# Editing an antibody against a helix-turn-helix regulator

A tyrosine projects from a helix of the target, with a short loop on one side and basic residues on the other. The target is a helix-turn-helix transcriptional regulator from Pseudonocardiaceae, and the binder is an antibody Fv. All structures and binding outcomes here are computed, not measured.

Target sequence: MDPQGVMEDDRVRALLRALVRRVHELGPSGGVPLLDTEELGVRCLLLPMNPEPVDVLSPREREIARMVGLGHTNKMIAAVLEISLYTVSTHLRRIFAKLDVSTRAAMVAVLSDNHGLPKSG

Starting design: VH: QVQLVQSGSELKKPGASVKVSCKASGYNFRDYFINWVRQAPGQGLEWMGWIDPFTGEPTYAQGFTGRFVFSLDTSVSTAYLQISSLKAEDTAVYYCARFYLDDFDDEDDEDSEDVWGQGTTVTVSS VL: DIQMTQSPSTLSASVGDRVTITCRASQSVYKWLAWYQQKPGKAPKLLIYKASTLASGVPSRFSGSGSGTEFTLTISSLQPDDFATYYCQQDFYTTLTFGQGTKLEIK

Co-folded model of the target and the binder:
Amino acid sequence: MDPQGVMEDDRVRALLRALVRRVHELGPSGGVPLLDTEELGVRCLLLPMNPEPVDVLSPREREIARMVGLGHTNKMIAAVLEISLYTVSTHLRRIFAKLDVSTRAAMVAVLSDNHGLPKSG
Amino acid sequence: QVQLVQSGSELKKPGASVKVSCKASGYNFRDYFINWVRQAPGQGLEWMGWIDPFTGEPTYAQGFTGRFVFSLDTSVSTAYLQISSLKAEDTAVYYCARFYLDDFDDEDDEDSEDVWGQGTTVTVSS
Amino acid sequence: DIQMTQSPSTLSASVGDRVTITCRASQSVYKWLAWYQQKPGKAPKLLIYKASTLASGVPSRFSGSGSGTEFTLTISSLQPDDFATYYCQQDFYTTLTFGQGTKLEIK
Repeated sequence: MDPQGVMEDDRVRALLRALVRRVHELGPSGGVPLLDTEELGVRCLLLPMNPEPVDVLSPREREIARMVGLGHTNKMIAAVLEISLYTVSTHLRRIFAKLDVSTRAAMVAVLSDNHGLPKSG
Repeated sequence: QVQLVQSGSELKKPGASVKVSCKASGYNFRDYFINWVRQAPGQGLEWMGWIDPFTGEPTYAQGFTGRFVFSLDTSVSTAYLQISSLKAEDTAVYYCARFYLDDFDDEDDEDSEDVWGQGTTVTVSS
Repeated sequence: DIQMTQSPSTLSASVGDRVTITCRASQSVYKWLAWYQQKPGKAPKLLIYKASTLASGVPSRFSGSGSGTEFTLTISSLQPDDFATYYCQQDFYTTLTFGQGTKLEIK
């Protein structure tokens, strides 16, 4: 049981967006936390989220990575996306570089762990 | 701007070796394969293969799996073609190239560009 | 490997002519066919990719057509700057192949 019902309120969500936007504009650059105060009778803590590995990929790279995760060969990816095998190969190398992996299996493992429910961390 | 600049022309004797350099600028070197293309005098273009600048792994066309070696120095964004045991038939212009990608419909207009080095003439004569 | 065969090997034409160059692949390359222009002492320049799409900055008098194994480059009204050698290239497979070239000469 959690406060998810509070977050579903449109007005609460709007206020939170405005708060985060304003705190960002005032710019404690790179600092952690972005906001930490108790003066309102509660502790208000804003922490930046770490980027997910998928977030470093372009939309086309995500699409190709998804197809690799489904077991598609480069030729099948080329056929579905209507692009050349040369272009598929180039995008895979860009994905590998961005994720610091060297195999399709390693790429899938990195993206699957970060796309699923956080079990261990 | 995206450029590939090759080393200067070479005059060699049979049996020697040559190393042609191809220095990239204006883009992220690790994002594109570097292709090598040969053109013998009066002849057409011949794709020799490519090298993956992230892993350093080369792919060679049929007929180029012996005396031809692709390599990289990523610290200076440079690709190399080395030809050992030179023969007269190796006399040619050698190009490096970054070929276009065919799925650049939104954000990567740079991918639509083919970029070629100016060519390096290797002459092998006794 | 895929063999790419161009015809004619040499073509003589005058300014203003419509010229056509053909390229035949030994097996299907679908629509992944590029056309290059090369002038003496210069690197090749991409004209057309995916059989019919003009590369950036290429004049509209150039056009390409075809799929599978047979492709055509057409120049609708030849200009002095168009005298060059033209190459087709298949770029579907991971081993790329050029045709042998067609030299377009002034008549």

Numbering is sequential along each chain. Antibody residues are marked heavy-chain or light-chain, and all others belong to the target.

Initially, that tyrosine, Tyr86, sits among heavy-chain Phe33, Asn35, Trp50, Phe99 and Leu101. Light-chain aromatics cover Glu82 through Leu85, while acidic heavy-chain residues pair with Arg60 and Arg93. Each variant is made from, and compared with, the baseline, meaning the best design so far.

## Heavy-chain F33N/L101K and light-chain F92Y

What happens when heavy-chain F33N/L101K and light-chain F92Y make three hydrophobic positions more polar? The variant is predicted to bind far better and becomes the baseline.

In CDR-H1, heavy-chain Asn33 trades the phenylalanine's packing along the helix for a hydrogen bond to Tyr86. In CDR-H3, heavy-chain Lys101 gives up the leucine's contacts with Tyr86 and Thr90. In CDR-L3, light-chain Tyr92 keeps its hold on Leu85, adding packing against Ser84 and a backbone hydrogen bond with Tyr86. Elsewhere, heavy-chain Arg30 and Trp50 gain contacts with Arg94 and Arg93, respectively. The new hydrogen bonds may help, but no single edit can take the credit.

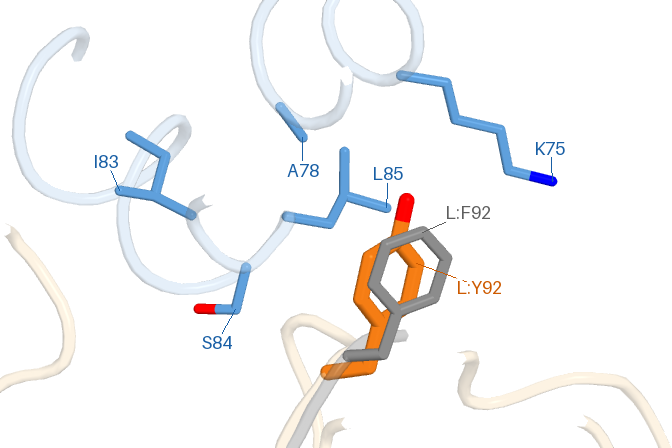
Light-chain F92Y is shown near Ser84 and Leu85, with the old side chain gray, the new one orange and target residues blue. Throughout, dashed lines are the polar contacts of just the one model drawn; the discussion ignores those that don't recur across predictions.

## Light-chain Y30D

Does light-chain Y30D help by putting an acid near a target lysine? This variant is expected to be a weaker binder and is set aside. The CDR-L1 tyrosine only grazes Lys75, and the aspartate makes no lasting target contact. It may be too short to form a salt bridge. Added packing by heavy-chain Asp102 and light-chain Leu96 does not compensate.

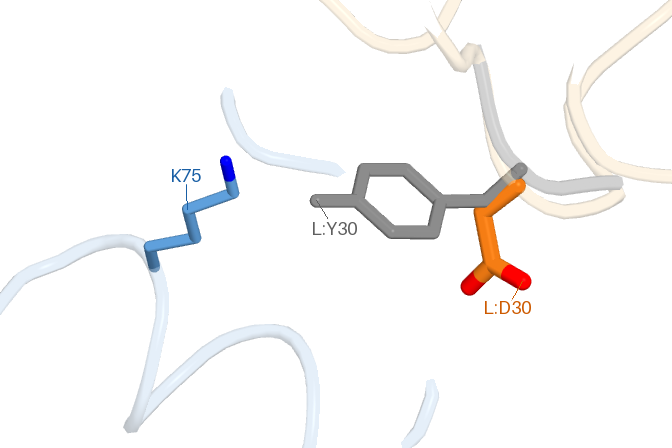
Light-chain Y30D is shown beside Lys75.

## Heavy-chain E57Y

How does a ring compare with an acid in heavy-chain E57Y? Predicted binding is about the same, so the baseline stays. The CDR-H2 glutamate now only brushes Arg93, whereas the tyrosine lies against it. However, heavy-chain Trp50 loses its own contact with that arginine, so the gain and loss may cancel.

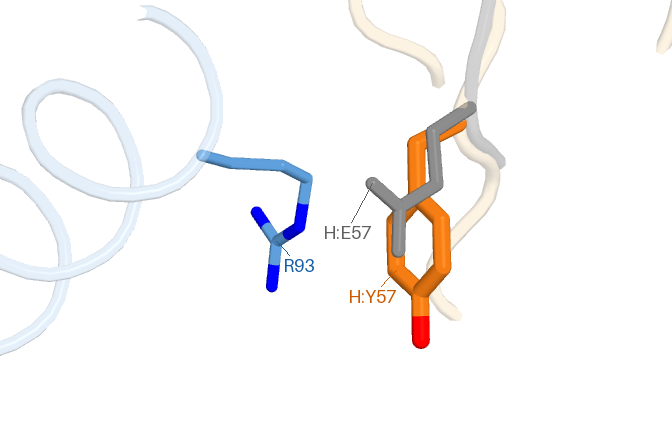
Heavy-chain E57Y is shown beside Arg93.

## Heavy-chain D102S

Can a hydroxyl stand in for a carboxylate in heavy-chain D102S? The variant is predicted to bind worse and is dropped. This CDR-H3 aspartate hydrogen-bonds to Thr87 and to Ser84, including its backbone, where the target loop enters the helix. Serine merely skims Ile83, probably lacking the reach and the forked end needed to bridge those groups.

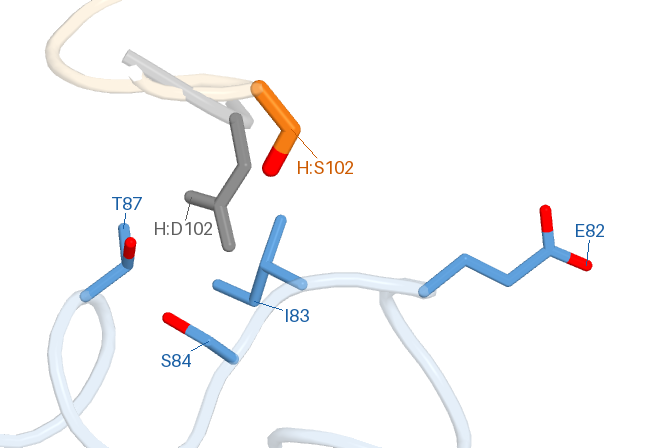
Heavy-chain D102S is shown with Glu82, Ile83, Ser84 and Thr87.

## Heavy-chain D52W/D105Y and light-chain W32T

What if heavy-chain D52W/D105Y adds aromatics while light-chain W32T removes one? The result is expected to be a far weaker binder and is discarded.

In the baseline, heavy-chain Asp52 and Asp105 form salt bridges with Arg94 and Arg60, respectively, and light-chain Trp32 covers Glu82 through Ser84. The variant cannot be placed reliably on the target, so its contacts are unknown. Losing charge pairing and a broad ring together is a plausible cause, though the effects cannot be separated.

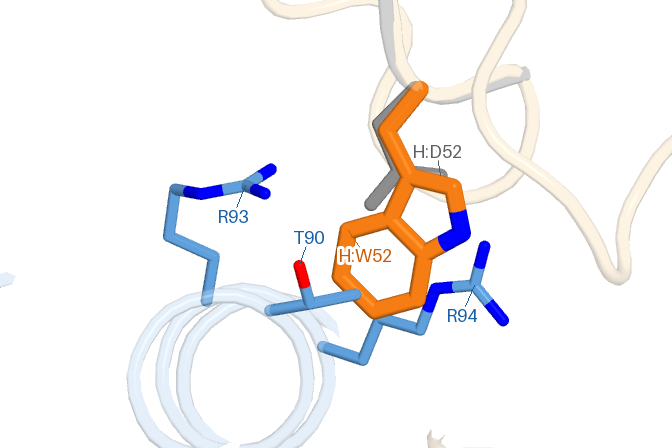
Heavy-chain D52W is shown near Thr90, Arg93 and Arg94, with the variant laid onto the earlier design's pose.

## Light-chain D91N

Does removing a charge with light-chain D91N matter? The variant is predicted to bind about as well, and the aspartate is retained. Either residue at this CDR-L3 position makes only glancing contact with Ser84 and Tyr86, which suggests that the charge contributes little. Light-chain Leu96 gains contact with Tyr86, without evident benefit.

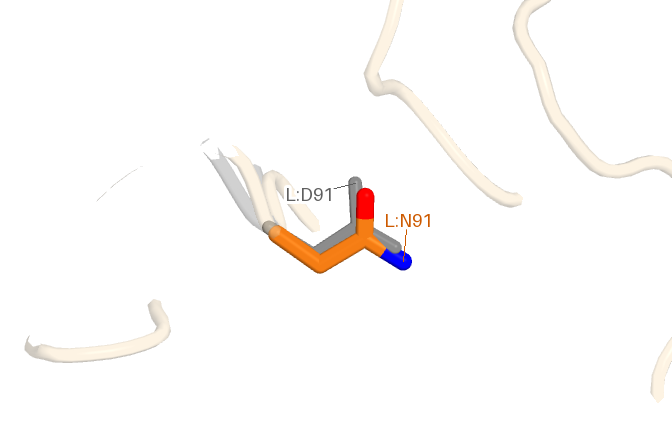
Light-chain D91N is shown with no target residue close enough to be drawn.

## Heavy-chain D103G

What follows when heavy-chain D103G removes a CDR-H3 side chain? Binding is predicted to be worse, leaving the baseline in place. The aspartate forms a salt bridge with Arg60, hydrogen-bonds to His91 and rests against Ile83 and Thr87. Glycine retains only a faint contact with Ile83. Neighboring heavy-chain Phe104 now meets Leu81 and Ile83, but this hydrophobic packing apparently cannot replace what is lost.

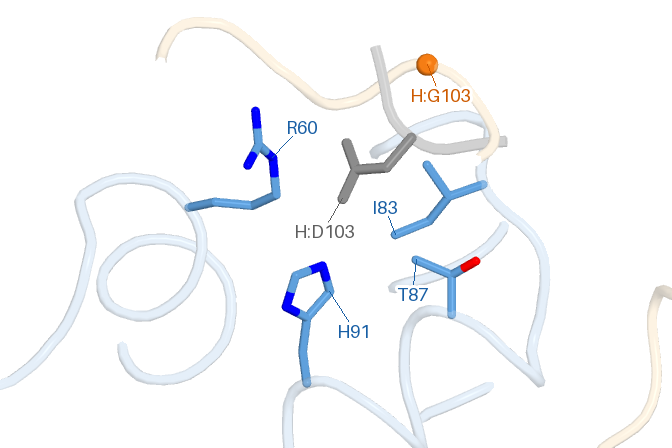
Heavy-chain D103G is shown with Arg60, Ile83, Thr87 and His91.

## Heavy-chain R30K and light-chain Y92N/Y93R

How does heavy-chain R30K fare alongside light-chain Y92N/Y93R? This combination is predicted to bind far worse and is not kept.

Beforehand, the backbone of heavy-chain Arg30 hydrogen-bonds to Arg94, and light-chain Tyr92 and Tyr93 lie against Leu85. Afterward, no dependable bound arrangement emerges. Removing the aromatic cover from a hydrophobic leucine could be costly, but this variant cannot assign blame to any one edit.

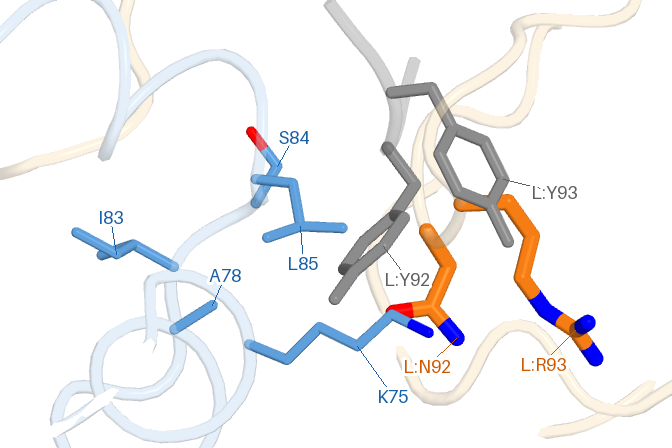
Light-chain Y92N/Y93R is shown near Ile83, Ser84 and Leu85.

## Light-chain W32M

Can a flexible hydrophobic side chain replace a ring in light-chain W32M? The variant is expected to be a weaker binder, so tryptophan stays. From CDR-L1, the tryptophan spans Glu82, Ile83 and Ser84, while methionine misses Glu82. A broad, flat surface seems to suit this target loop better than a narrow chain does.

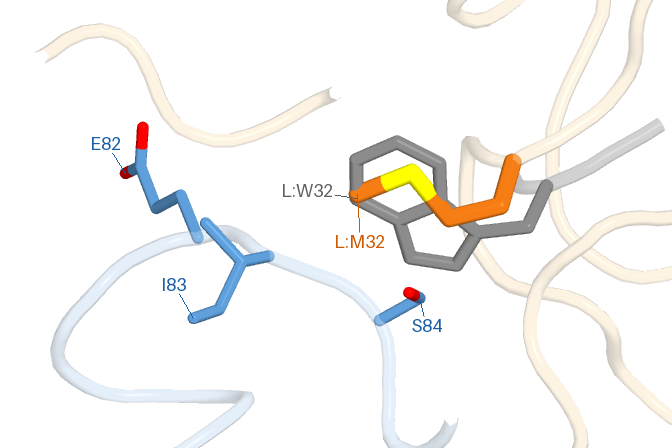
Light-chain W32M is shown with Glu82, Ile83 and Ser84.

## Light-chain Y92N

What does light-chain Y92N do alone? The variant is predicted to bind worse and is left behind. Asparagine preserves the backbone hydrogen bonds with Leu85 and Tyr86 and even adds a bond to the Leu85 backbone. It loses the tyrosine's packing against Ser84 and Leu85, which appears to be worth more. The setback is smaller than in the earlier combination, suggesting that one or both companion edits also hurt.

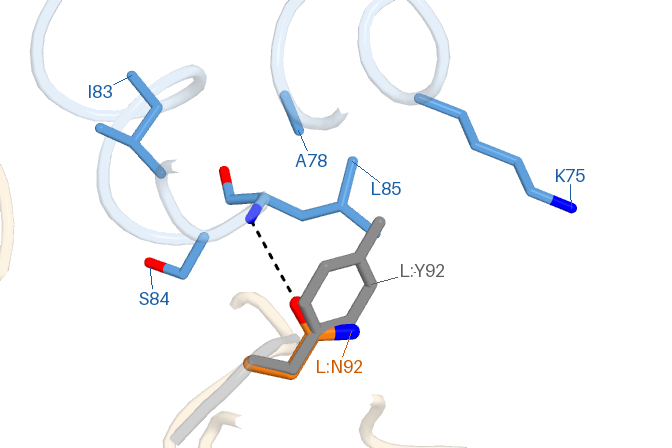
Light-chain Y92N is shown with Lys75, Ala78, Ile83, Ser84 and Leu85.

## Heavy-chain T55Y

Is a larger CDR-H2 side chain useful in heavy-chain T55Y? A weaker binder is expected, and the baseline holds. Threonine nestles against Arg93 and Arg94. Tyrosine keeps Arg93 but exchanges Arg94 for Ala97, farther along the helix. The compact threonine may simply fit the adjacent arginines better.

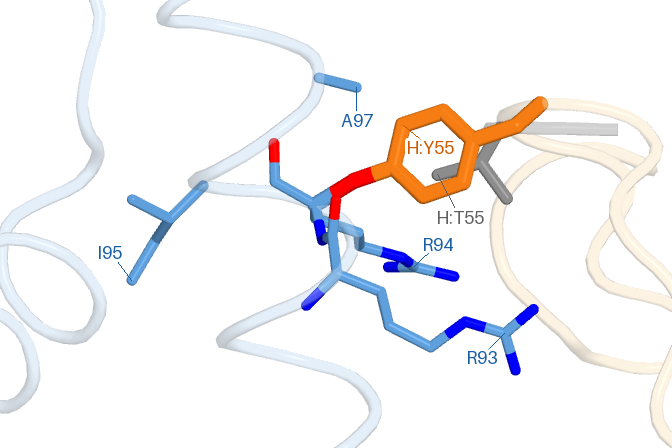
Heavy-chain T55Y is shown with Arg93, Arg94, Ile95 and Ala97.

## Light-chain Y92R

Would the long, charged side chain of light-chain Y92R serve in place of the ring? This variant is predicted to bind far worse and is rejected. Tyrosine supplies packing and backbone pairing around Leu85, while the arginine variant yields no trustworthy complex to compare. A positive charge may be unwelcome near Leu85 and Lys75, but there are no contacts to confirm that.

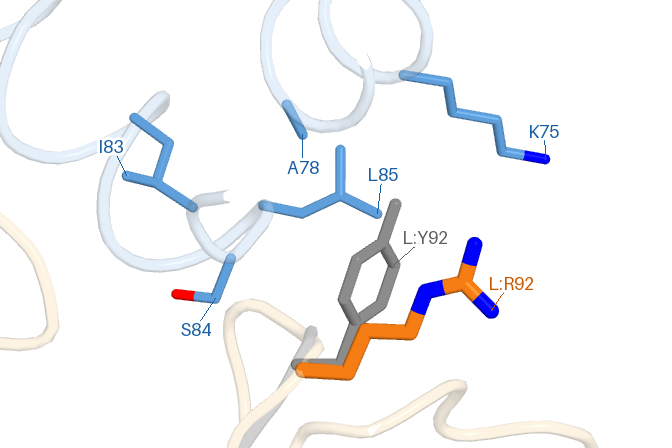
Light-chain Y92R is shown near Lys75, Ser84 and Leu85.

## Heavy-chain W50Y

What comes of exchanging one aromatic for another in heavy-chain W50Y? The variant is expected to be a stronger binder and becomes the new baseline.

Like tryptophan, tyrosine sits against Tyr86 and Arg93, and it also hydrogen-bonds to the arginine. Nearby, heavy-chain Asn33 gains a hydrogen bond to Thr90, and heavy-chain Asp52 settles against Arg93. A smaller ring with a polar tip may let this region fit the helix more closely.

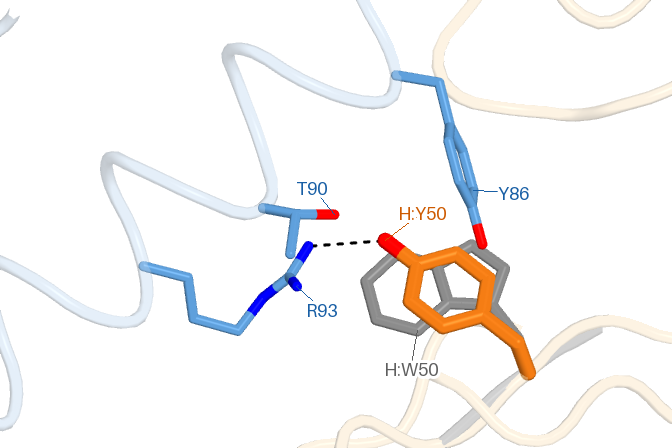
Heavy-chain W50Y is shown with Tyr86, Thr90 and Arg93.

## Heavy-chain D102W

Could bulk substitute for hydrogen bonding in heavy-chain D102W? The prediction is a far weaker binder, so the aspartate remains. In the baseline it bonds to Ser84 and Thr87 and fits against Ile83 and Thr87. With tryptophan, the antibody's placement is too uncertain to read contacts. Since serine also falls short, the position probably needs the carboxylate's bonding pattern, and a large ring may add crowding.

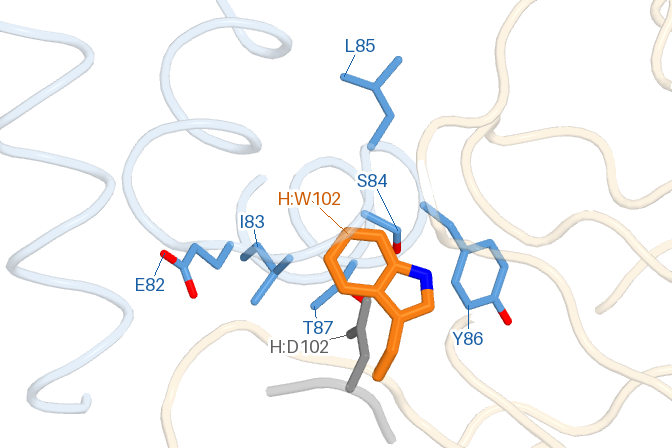
Heavy-chain D102W is shown near Ile83, Ser84 and Thr87, with the variant laid onto the earlier design's pose.

## Heavy-chain Y50H

What if heavy-chain Y50H shrinks this ring again? The variant is predicted to bind better and is carried forward as the baseline.

Histidine stays against Tyr86 and now hydrogen-bonds to it, while letting go of Arg93. Heavy-chain Asn33 loses its bond to Thr90, and heavy-chain Asp52 loses its packing and salt bridge with Arg93. Given those losses, the contacts do not fully explain the gain. The progression from tryptophan through tyrosine to histidine suggests that a smaller polar ring suits the space beside Tyr86.

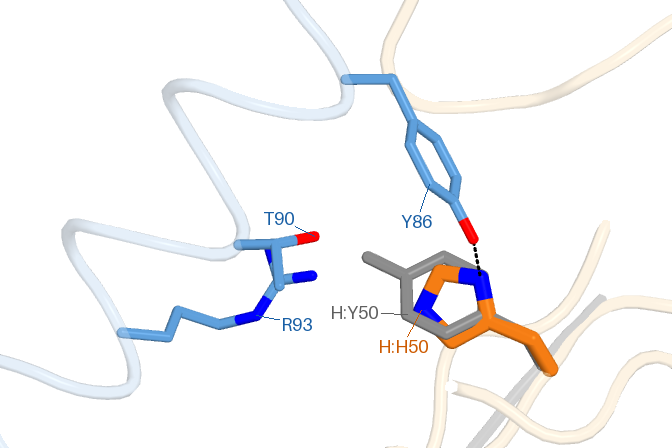
Heavy-chain Y50H is shown with Tyr86, Thr90 and Arg93.

## Heavy-chain T55Q

Does a longer polar side chain help in heavy-chain T55Q? The variant is expected to be a weaker binder and is not adopted. Threonine's close fit against Arg93 and Arg94 gives way to marginal contact with Arg93 and Ala97. As with tyrosine, the larger residue loses Arg94, which supports a preference for a compact side chain.

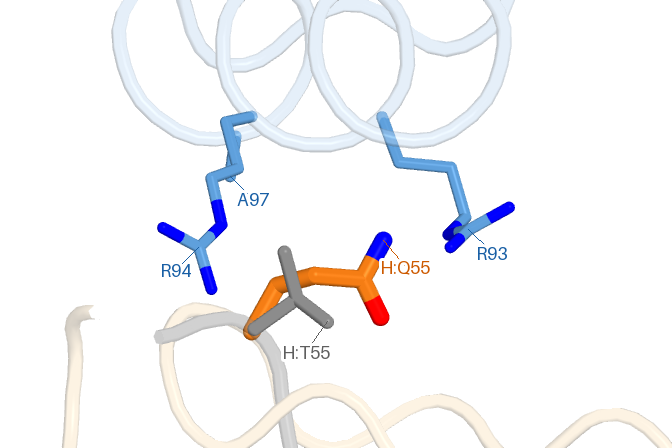
Heavy-chain T55Q is shown with Arg93, Arg94 and Ala97.

## The resulting design and what the target favors

The best design carries heavy-chain F33N/W50H/L101K and light-chain F92Y. It is predicted to bind far better than the start, and its interface is modelled with confidence.

Final design: VH: QVQLVQSGSELKKPGASVKVSCKASGYNFRDYNINWVRQAPGQGLEWMGHIDPFTGEPTYAQGFTGRFVFSLDTSVSTAYLQISSLKAEDTAVYYCARFYKDDFDDEDDEDSEDVWGQGTTVTVSS VL: DIQMTQSPSTLSASVGDRVTITCRASQSVYKWLAWYQQKPGKAPKLLIYKASTLASGVPSRFSGSGSGTEFTLTISSLQPDDFATYYCQQDYYTTLTFGQGTKLEIK

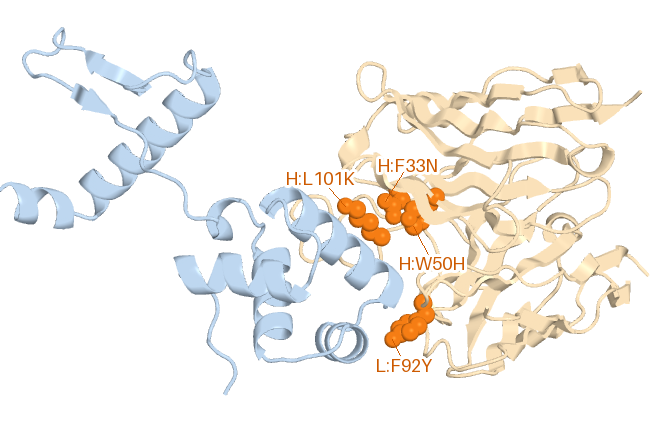
The whole final complex is shown with the target pale blue, the binder pale orange and side chains that differ from the start as orange spheres.

Around Tyr86, the predictions favor modestly sized hydrogen-bonding partners, namely heavy-chain His50 and Asn33, although the asparagine is never tested alone. Along Glu82 to Leu85, they favor broad aromatics: light-chain Trp32 over the loop, and light-chain Tyr92 combining packing with backbone pairing.

They also favor acids facing the polar and basic groups, with heavy-chain Asp102 at Ser84 and Thr87, and heavy-chain Asp103 at Arg60 and His91. Heavy-chain Asp52 and Asp105 meet Arg94 and Arg60, though their individual value is untested. Beside Arg93 and Arg94, compact heavy-chain Thr55 is preferred.

The predictions argue against removing the carboxylates at heavy-chain 102 and 103, enlarging heavy-chain 55, or replacing the rings at light-chain 30, 32 and 92 with the nonaromatic residues tried. At these positions, new contacts do not make up for the ones given away.